Side-chain edits in a nanobody designed against a fibronectin type-III domain

A tryptophan, with its broad indole ring, ends the chain of the target, a sequence from a fibronectin type-III domain-containing protein of Clupeocephala. The binder was a nanobody of 115 residues. All structures and binding effects described here came from computation rather than measurement.

Target sequence: LLFSTTEFLFTPRGPQMFPCLTYLERNIRVDCEFPATYELPGPYCEYRQDGRLVGSTYPNAVTYVSIEDRRRSNVSLVSPTLCRLTWSPLADEKPFTYTCRVHQGNSWKENSMAVHHSEWSSLKTVRHGFCHW

Starting nanobody: EVQLVESGGGLVQTGDSLRLSCAASGSISSFATMAWFRQAPGKQRELVARVLGDGSANYADFAKVRFTISRDTAKQTVYLQMSSLRPEDTAVYYCAVRDQRGEYWGQGTQVTVSS

Structure prediction before any mutation:
Amino acid sequence: LLFSTTEFLFTPRGPQMFPCLTYLERNIRVDCEFPATYELPGPYCEYRQDGRLVGSTYPNAVTYVSIEDRRRSNVSLVSPTLCRLTWSPLADEKPFTYTCRVHQGNSWKENSMAVHHSEWSSLKTVRHGFCHW
Amino acid sequence: EVQLVESGGGLVQTGDSLRLSCAASGSISSFATMAWFRQAPGKQRELVARVLGDGSANYADFAKVRFTISRDTAKQTVYLQMSSLRPEDTAVYYCAVRDQRGEYWGQGTQVTVSS
């Protein structure tokens, strides 16, 4: 049963994702906001671009992220209900589908969205605004 | 179209309490995050507190003890209860709402705390 592409019976299906562009660095920021369940262990967050892991808040997860991606990503748990990826895009980099997965206790939930940052590349269009949160 | 209207600001003395309110006109998702930010003259806007659709709240470090955020989902209204106010709390306080459609911001309400 599908009611809409964004909501189902007023219950979110996973974390809410909010992309924006940082003003000074011109990095892509992807906020991932989720209800806390207070179940342990966690919360832990993982971010992927088109299936490729680019960052995680798990201990030792950095070993599964390439050296190049590590230099370009920062992932942190900003609050008990908010994870944040900051990604330094290359010029003319193609857009990615970002996935945020949040683990709390023995379960996880995720969401995905395409993020276009071509306003700072060859396409020169703006799909998302600057960060204010 | 969503418009946010803050109220409750004013001039108070050190140690006083003040309650800010922000009501949304137009429909917002019950799962939207509502928040208060503040901006003192010459400083960057900073988060004070946010409340998610399920009622969970997060606070900036300076606000954890002295401020309480809450919401009334039926009225589409978010509140900020501020106690033990200090001169450094002087700022314009902004209401904000974020959901999948975007961000909405109020015009701000001035809070001035005199010594």
């Amino acid at each position: 049963l599908l009611f809409s592409t964004t909501e189902f019976l007023f219950t979110p299906r996973g974390p809410q994702m909010f992309p924006c562009l940082t003003y000074l660095e011109r990095n892509i920021r992807v906020d991932c906001e989720f209800p806390a369940t207070y179940e342990l262990p966690g919360p832990y967050c993982e971010y992927r671009q088109d299936g490729r892991l680019v960052g995680s808040t798990y201990p030792n997860a950095v070993t599964y992220v390439s050296i190049e991606d590590r230099r370009r990503s920062n992932v942190s748990l900003v609050s008990p209900t908010l994870c944040r990826l900051t990604w330094s895009p290359l010029a003319d980099e193609k857009p990615f589908t970002y996935t945020c997965r949040v683990h709390q206790g023995n379960s996880w939930k995720e969401n995905s969205m395409a993020v276009h940052h071509s306003e700072w590349s060859s396409l020169k269009t703006v799909r998302h605004g600057f960060c204010h949160w | 179209e969503v418009q946010l209207v803050e109220s409750g600001g004013g001039l108070v003395q050190t140690g006083d309490s003040l309650r800010l309110s922000c009501a949304a006109s137009g429909s917002i998702s019950s799962f939207a995050t509502m928040a208060w930010f503040r901006q003192a003259p010459g400083k960057q806007r900073e988060l004070v507190a946010r409340v998610l659709g399920d009622g969970s709240a997060n606070y900036a470090d300076f606000a954890k003890v002295r401020f309480t955020i809450s919401r009334d989902t039926a009225k589409q209204t978010v509140y900020l209860q501020m106690s033990s106010l200090r001169p450094e709390d002087t700022a314009v306080y902004y209401c904000a709402v974020r959901d999948q459609r975007g961000e909405y911001w109020g015009q701000g309400t001035q809070v001035t705390v005199s010594s």

Residues were numbered sequentially along each chain, not by an antibody scheme. Every edit was made in the binder, and each trial was compared with the parent, the best design up to that point. The first parent was the starting nanobody, which could not be placed reliably on the target.

Trial 1 put valine in place of Ala96 and asparagine in place of Glu103, both in CDR3. When these edits were applied, predicted binding weakened. The pair added a branched side chain and removed a negative charge, but neither design had a dependable pose to explain the loss.

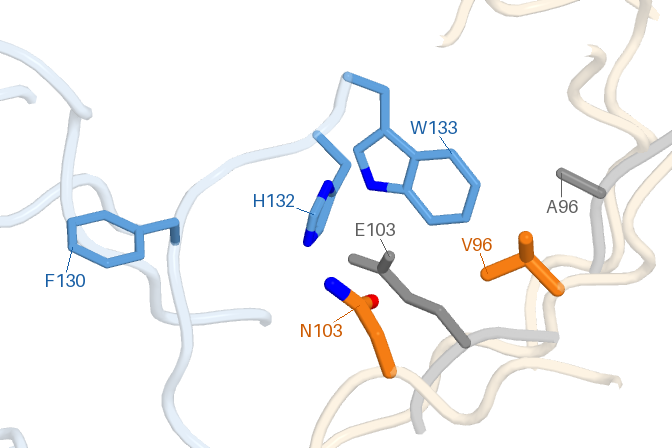
Valine in place of Ala96 and asparagine in place of Glu103 near target Phe130, His132 and Trp133, with old side chains gray, new ones orange and target residues blue. Throughout, dashed lines are the polar contacts of just the one model drawn; the text counts only contacts that most of the models share.

Trial 2 put methionine in place of Ala96. The effect on predicted binding was negative. The longer, flexible side chain left the binder's position unresolved, so no contact could account for the result.

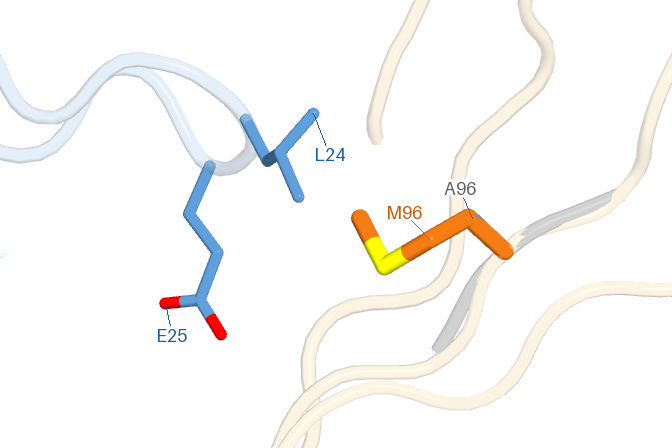
Methionine in place of Ala96 with target Leu24 and Glu25, the old binder laid onto the new pose.

Trial 3 put histidine in place of Arg98 in CDR3, which weakened modelled binding. A long, positively charged side chain became a shorter, mostly neutral ring, again without a trustworthy interface to interpret.

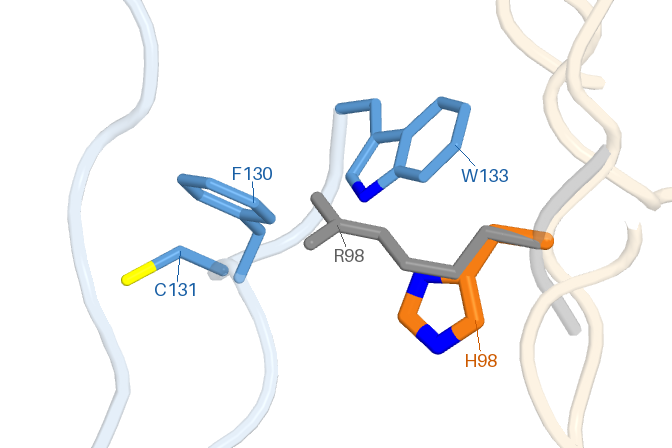
Histidine in place of Arg98 with target Phe130, Cys131 and Trp133, the old binder laid onto the new pose.

In trial 4, when glycine was put in place of Ala96, binding was predicted to weaken. Removing the side chain had thus failed to help, as had enlarging it, and the uncertain poses gave no reason.

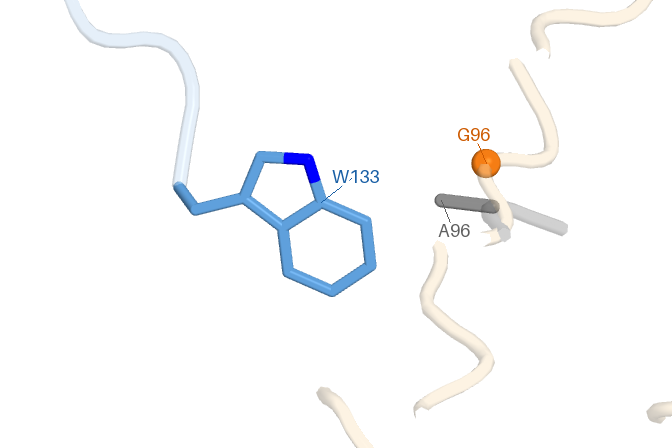
Glycine in place of Ala96 near target Trp133.

Trial 5 combined methionine in place of Arg50 in CDR2 with lysine in place of Arg98. The computed effect on binding was negative. Both guanidinium groups were gone and the placement was still doubtful. None of the edits so far was carried forward.

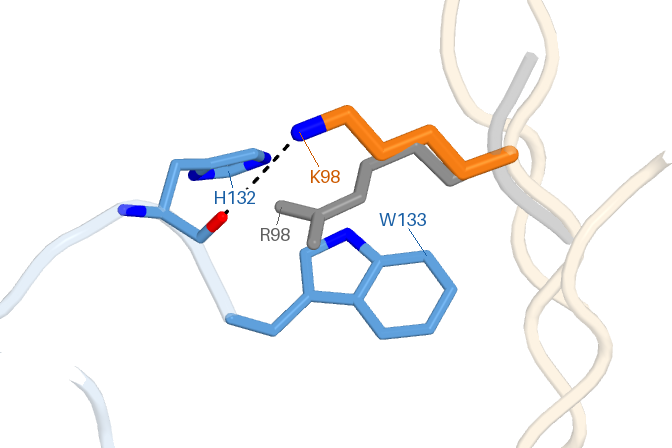
Lysine in place of Arg98 with target His132 and Trp133, the old binder laid onto the new pose.

Trial 6 put glutamine in place of Ser56 in CDR2, and this strengthened predicted binding. For the first time the binder took a well-defined position. Gln56 lay against Pro35 and Ala36 in a target loop and formed a hydrogen bond with the backbone of Ala36. Glutamine reaches farther than serine, which probably let its amide meet that backbone. This design became the parent.

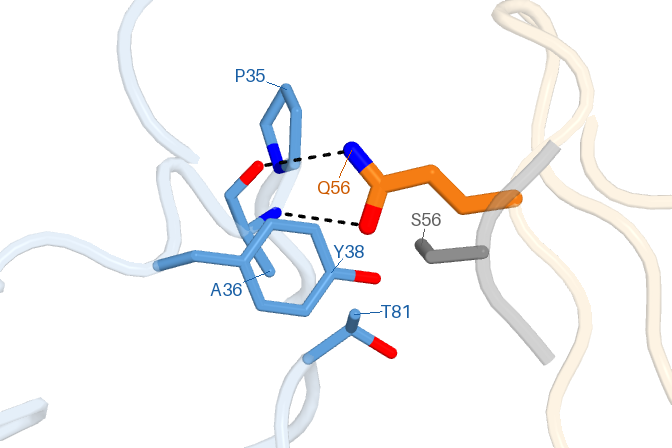
Glutamine in place of Ser56 with target Pro35, Ala36, Tyr38 and Thr81.

In trial 7, when phenylalanine was put in place of Arg98, predicted binding weakened sharply. In the parent, the arginine formed salt bridges with Asp31 and Glu33 on a target strand and rested against target Phe18 and Trp133. The variant had no reliable pose. A phenyl ring might suit the aromatic neighbours, but it cannot pair with carboxylates, the likely reason it was rejected.

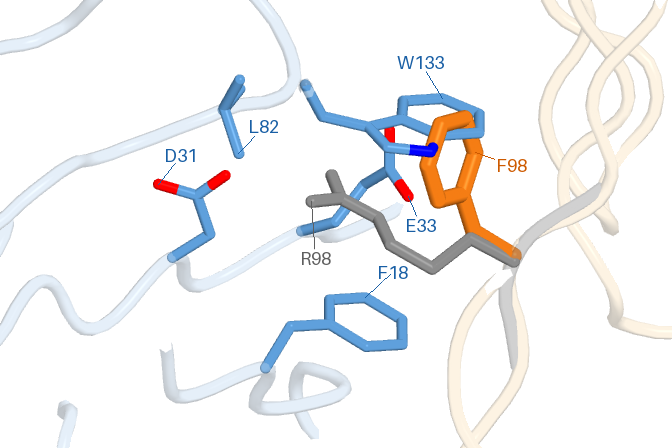
Phenylalanine in place of Arg98, laid onto the parent's pose, with target Phe18, Asp31, Glu33, Leu82 and Trp133.

Trial 8 paired lysine in place of Leu52 in CDR2 with leucine in place of Glu103. The effect on modelled binding was strongly negative. Leu52 had sat against target Glu33 and Thr81, and Glu103 had formed a hydrogen bond with target His132. The edits put a charge at a packing position and removed a hydrogen-bonding group. Either could have cost the binder its defined pose, and both were discarded.

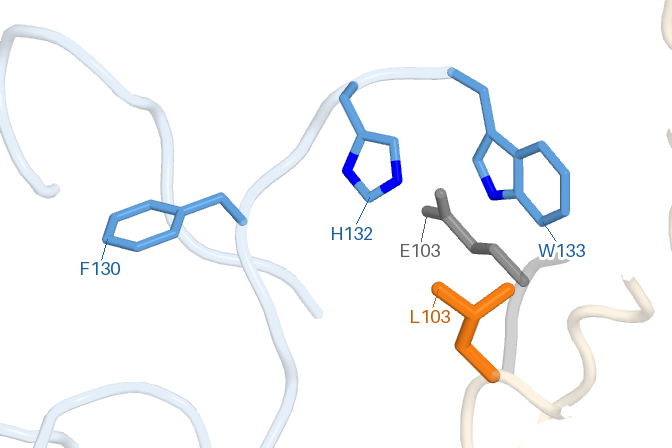
Leucine in place of Glu103 near target Phe130, His132 and Trp133.

Trial 9 put glutamate in place of Val97 in CDR3 and tyrosine in place of Arg98. Together they greatly weakened computed binding. Val97 had only grazed target Trp133, whereas Arg98 had held the salt bridges to target Asp31 and Glu33. The pose became uncertain, as it had with phenylalanine, which pointed to the lost arginine, although the added acid may have contributed. The parent was retained.

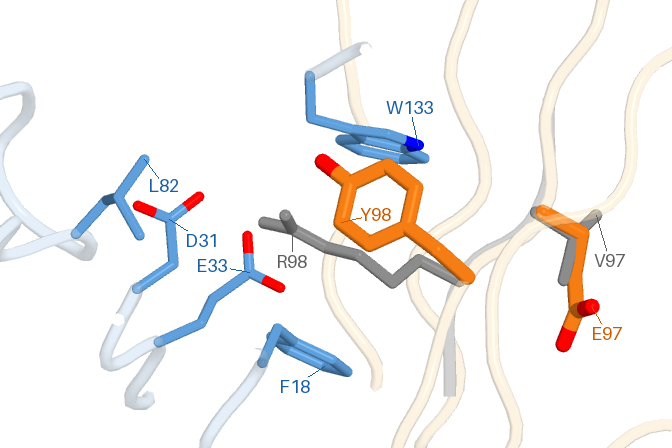
Glutamate in place of Val97 and tyrosine in place of Arg98, laid onto the parent's pose, with target Phe18, Asp31, Glu33 and Trp133.

In trial 10, when isoleucine was put in place of Ala35 in CDR1 and lysine in place of Ala96, predicted binding fell steeply. Both alanines had touched target Trp133. Their methyl groups probably left room for the indole that the larger side chains took away, though the two edits could not be judged separately. The variant had no settled position and was dropped.

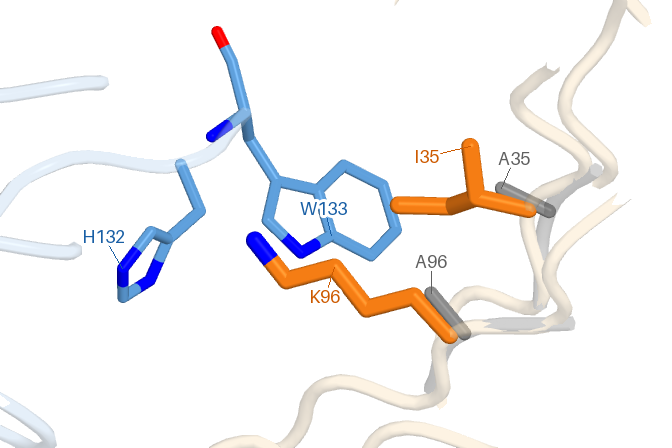
Isoleucine in place of Ala35 and lysine in place of Ala96, laid onto the parent's pose, with target His132 and Trp133.

Trial 11 put methionine in place of Asn58 in CDR2. The effect on predicted binding was strongly positive. The asparagine had formed hydrogen bonds with target Ser79 and Thr81, while methionine lay against Pro80 and Thr81 in the target loop. Elsewhere, binder Arg50 gained a hydrogen bond to Thr81, and binder Glu103 gained one to target Trp133. The flexible nonpolar chain apparently suited the proline, while Arg50 took over as a polar partner for the threonine. This design became the parent.

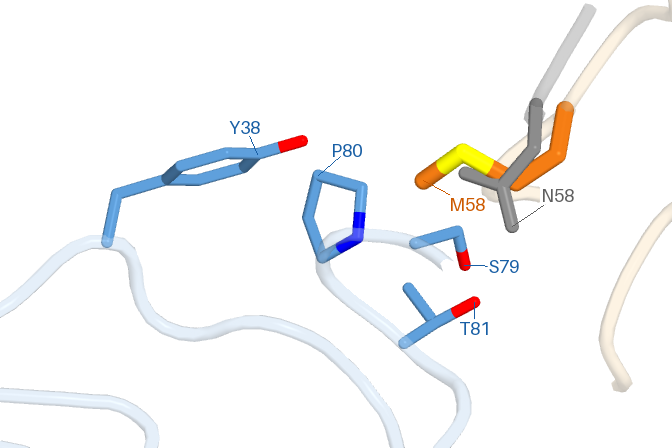
Methionine in place of Asn58 with target Tyr38, Ser79, Pro80 and Thr81.

Trial 12 put alanine in place of Thr33 in CDR1, which greatly weakened modelled binding. The threonine had formed a hydrogen bond with target Glu33 and fitted against both that residue and target Trp133. Alanine offers no hydroxyl and less surface, and either deficit might explain why the variant could not be placed with confidence. It was not kept.

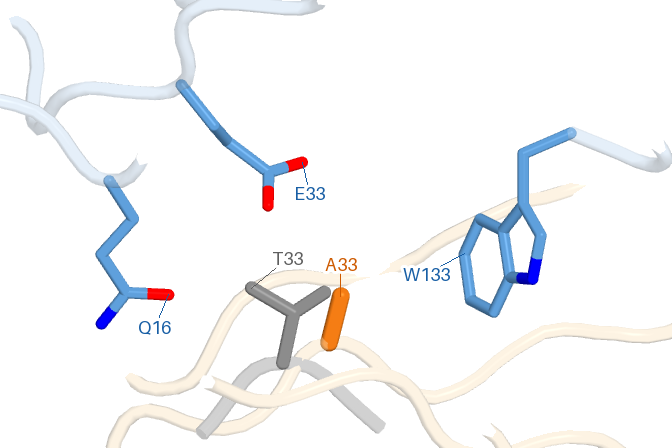
Alanine in place of Thr33 with target Gln16, Glu33 and Trp133.

Trial 13 put alanine in place of Val97 and glutamate in place of Asp99, both in CDR3. When these edits were applied, predicted binding strengthened. Position 97 brushed target Trp133 before and after. Glu99 kept the aspartate's faint contact with target Gln16 and Phe18 but not that with His128. Meanwhile, binder Glu103 exchanged its hydrogen bond to Trp133 for packing against it. These small shifts did not explain the gain, and both edits passed into the new parent without either being singled out.

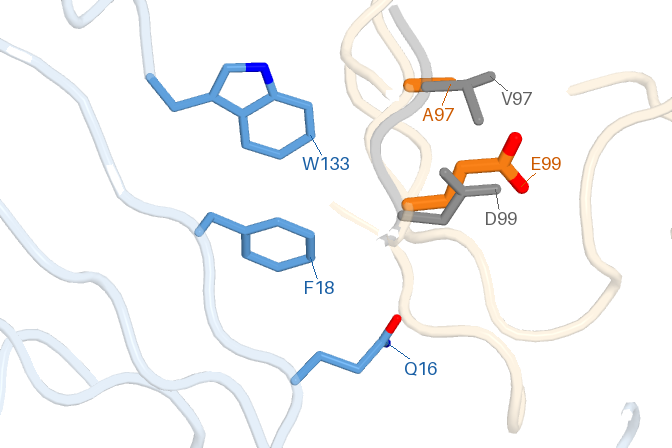
Alanine in place of Val97 and glutamate in place of Asp99 with target Gln16, Phe18 and Trp133.

Trial 14 put glutamine in place of Arg50. The computed effect on binding was large and negative. The arginine had formed a salt bridge with target Glu33, made hydrogen bonds with Ser79 and Thr81, and lain against Leu82 and Trp133. Glutamine is shorter and uncharged, so it presumably could not span this network. The pose became unreliable, and the edit was rejected.

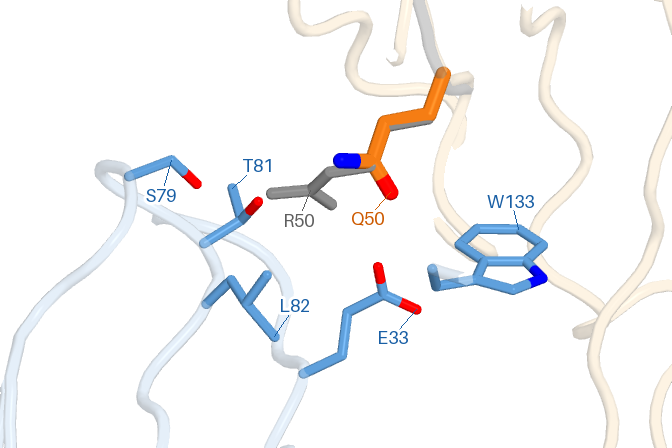
Glutamine in place of Arg50, laid onto the parent's pose, with target Glu33, Ser79, Thr81, Leu82 and Trp133.

Trial 15 combined isoleucine in place of Thr33 with phenylalanine in place of Leu52, and the pair sharply weakened predicted binding. Here the binder kept a defined pose. Ile33 touched target Gln16, Phe18 and Glu33, but lacked the threonine's hydrogen bond to Glu33 and its contact with Trp133. Phe52 added target Phe34 and Pro35 to the leucine's contacts, while binder Arg50 lost its hydrogen bonds to target Ser79 and Thr81. The added packing seemingly did not repay the lost polar contacts, and neither edit was kept.

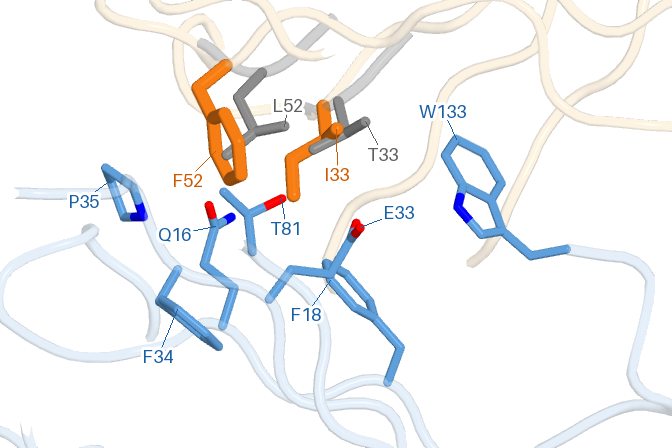
Isoleucine in place of Thr33 and phenylalanine in place of Leu52 with target Gln16, Phe18, Glu33, Phe34, Pro35, Thr81 and Trp133.

In trial 16, when leucine alone was put in place of Thr33, modelled binding weakened greatly. The variant had no dependable pose and was discarded. Smaller and larger nonpolar residues had now both fared badly here, suggesting that the hydroxyl's bond to target Glu33 mattered more than bulk.

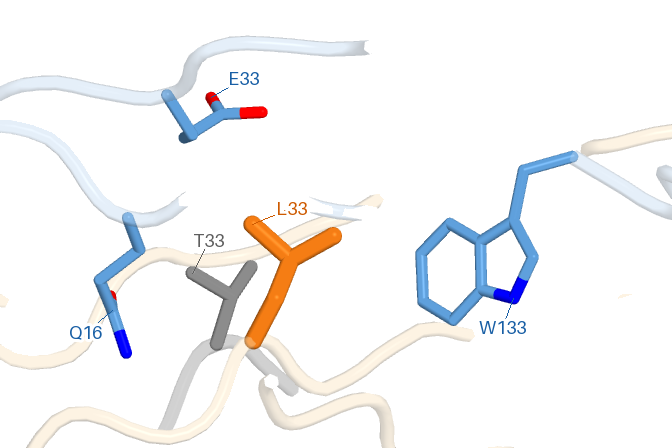
Leucine in place of Thr33 with target Gln16, Glu33 and Trp133.

Trial 17 put glutamine in place of Arg50 and lysine in place of Arg98. The effect on predicted binding was strongly negative. Both arginines had formed salt bridges with target Glu33, and Arg98 also with Asp31. Lysine kept a positive charge, yet the binder's position was unresolved. Because the glutamine alone had already caused a large loss, this rejected pair said little about lysine itself.

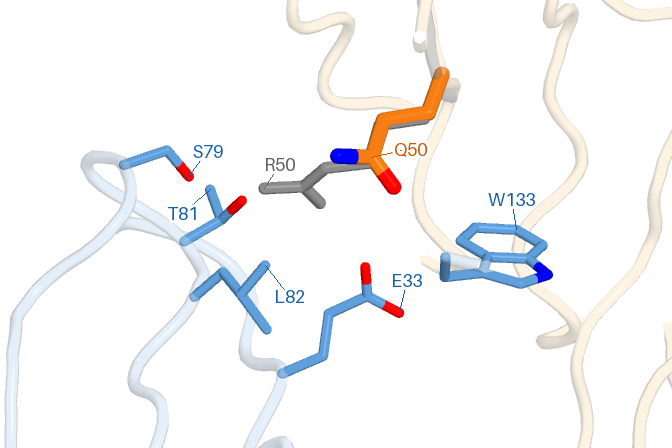
Glutamine in place of Arg50, laid onto the parent's pose, with target Glu33, Ser79, Thr81, Leu82 and Trp133.

Trial 18 put tyrosine in place of Phe31 in CDR1 and glycine in place of Arg50, which greatly weakened computed binding. Phe31 had rested against Phe10, Thr11 and Pro12 in a target loop, with its backbone hydrogen-bonded to target Gln16. Tyrosine added only a hydroxyl, whereas glycine removed the whole side chain that had linked target Glu33, Ser79 and Thr81. The glycine was the likelier reason the pose became uncertain, but tyrosine was never tested alone. Neither was kept.

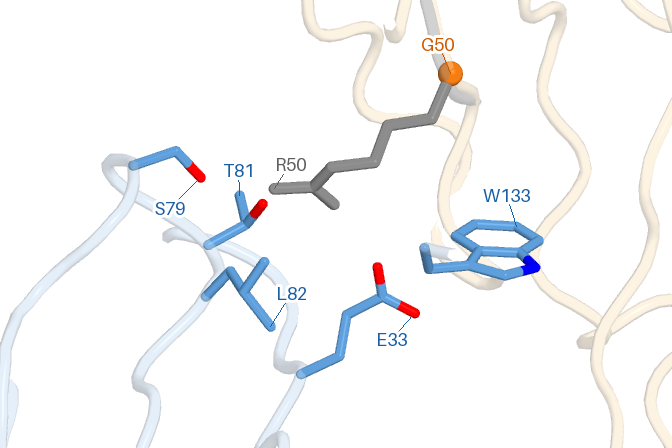
Glycine in place of Arg50, laid onto the parent's pose, with target Glu33, Ser79, Thr81, Leu82 and Trp133.

The best design overall was that of trial 13, carrying glutamine in place of Ser56, methionine in place of Asn58, alanine in place of Val97 and glutamate in place of Asp99. It had a confidently modelled interface and was predicted to bind far better than the starting nanobody.

Final nanobody: EVQLVESGGGLVQTGDSLRLSCAASGSISSFATMAWFRQAPGKQRELVARVLGDGQAMYADFAKVRFTISRDTAKQTVYLQMSSLRPEDTAVYYCAAREQRGEYWGQGTQVTVSS

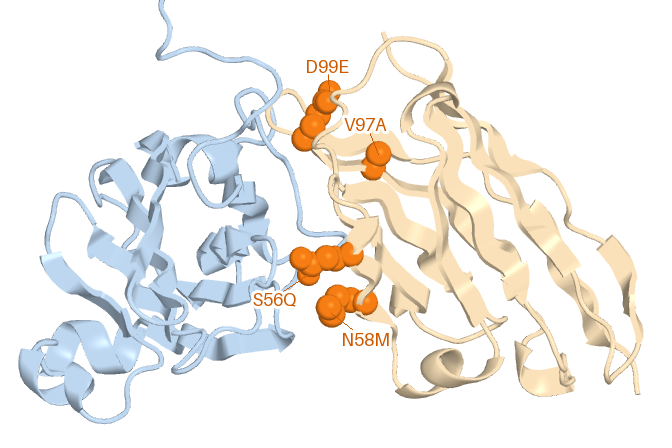
The whole final complex, with the target pale blue, the binder pale orange and the side chains that differ from the start as orange spheres.

The predictions favored a binder that surrounded the target's terminal Trp133 and supplied polar partners for its acidic strand. Binder Arg50 and Arg98 provided long, positive side chains for target Glu33, with Arg98 also reaching Asp31, and binder Thr33 provided a hydroxyl for Glu33. All three also touched Trp133, as did the binder's small Ala35 and Ala96, its framework Phe37 and its Glu103. Target His132 was met by a hydrogen bond from Glu103 and by the binder's framework Trp105.

Around this core, the predictions favored glutamine at binder position 56 to reach the backbone of target Ala36, and nonpolar methionine at 58 against target Pro80 and Thr81. Binder Phe31 and Leu52 supplied further packing, although neither was varied alone, and alanine at 97 with glutamate at 99 was favored only as a pair. The changes to avoid, by these predictions, were removing either arginine, putting a nonpolar residue at position 33, and enlarging the alanines at 35 and 96 beside the target's tryptophan.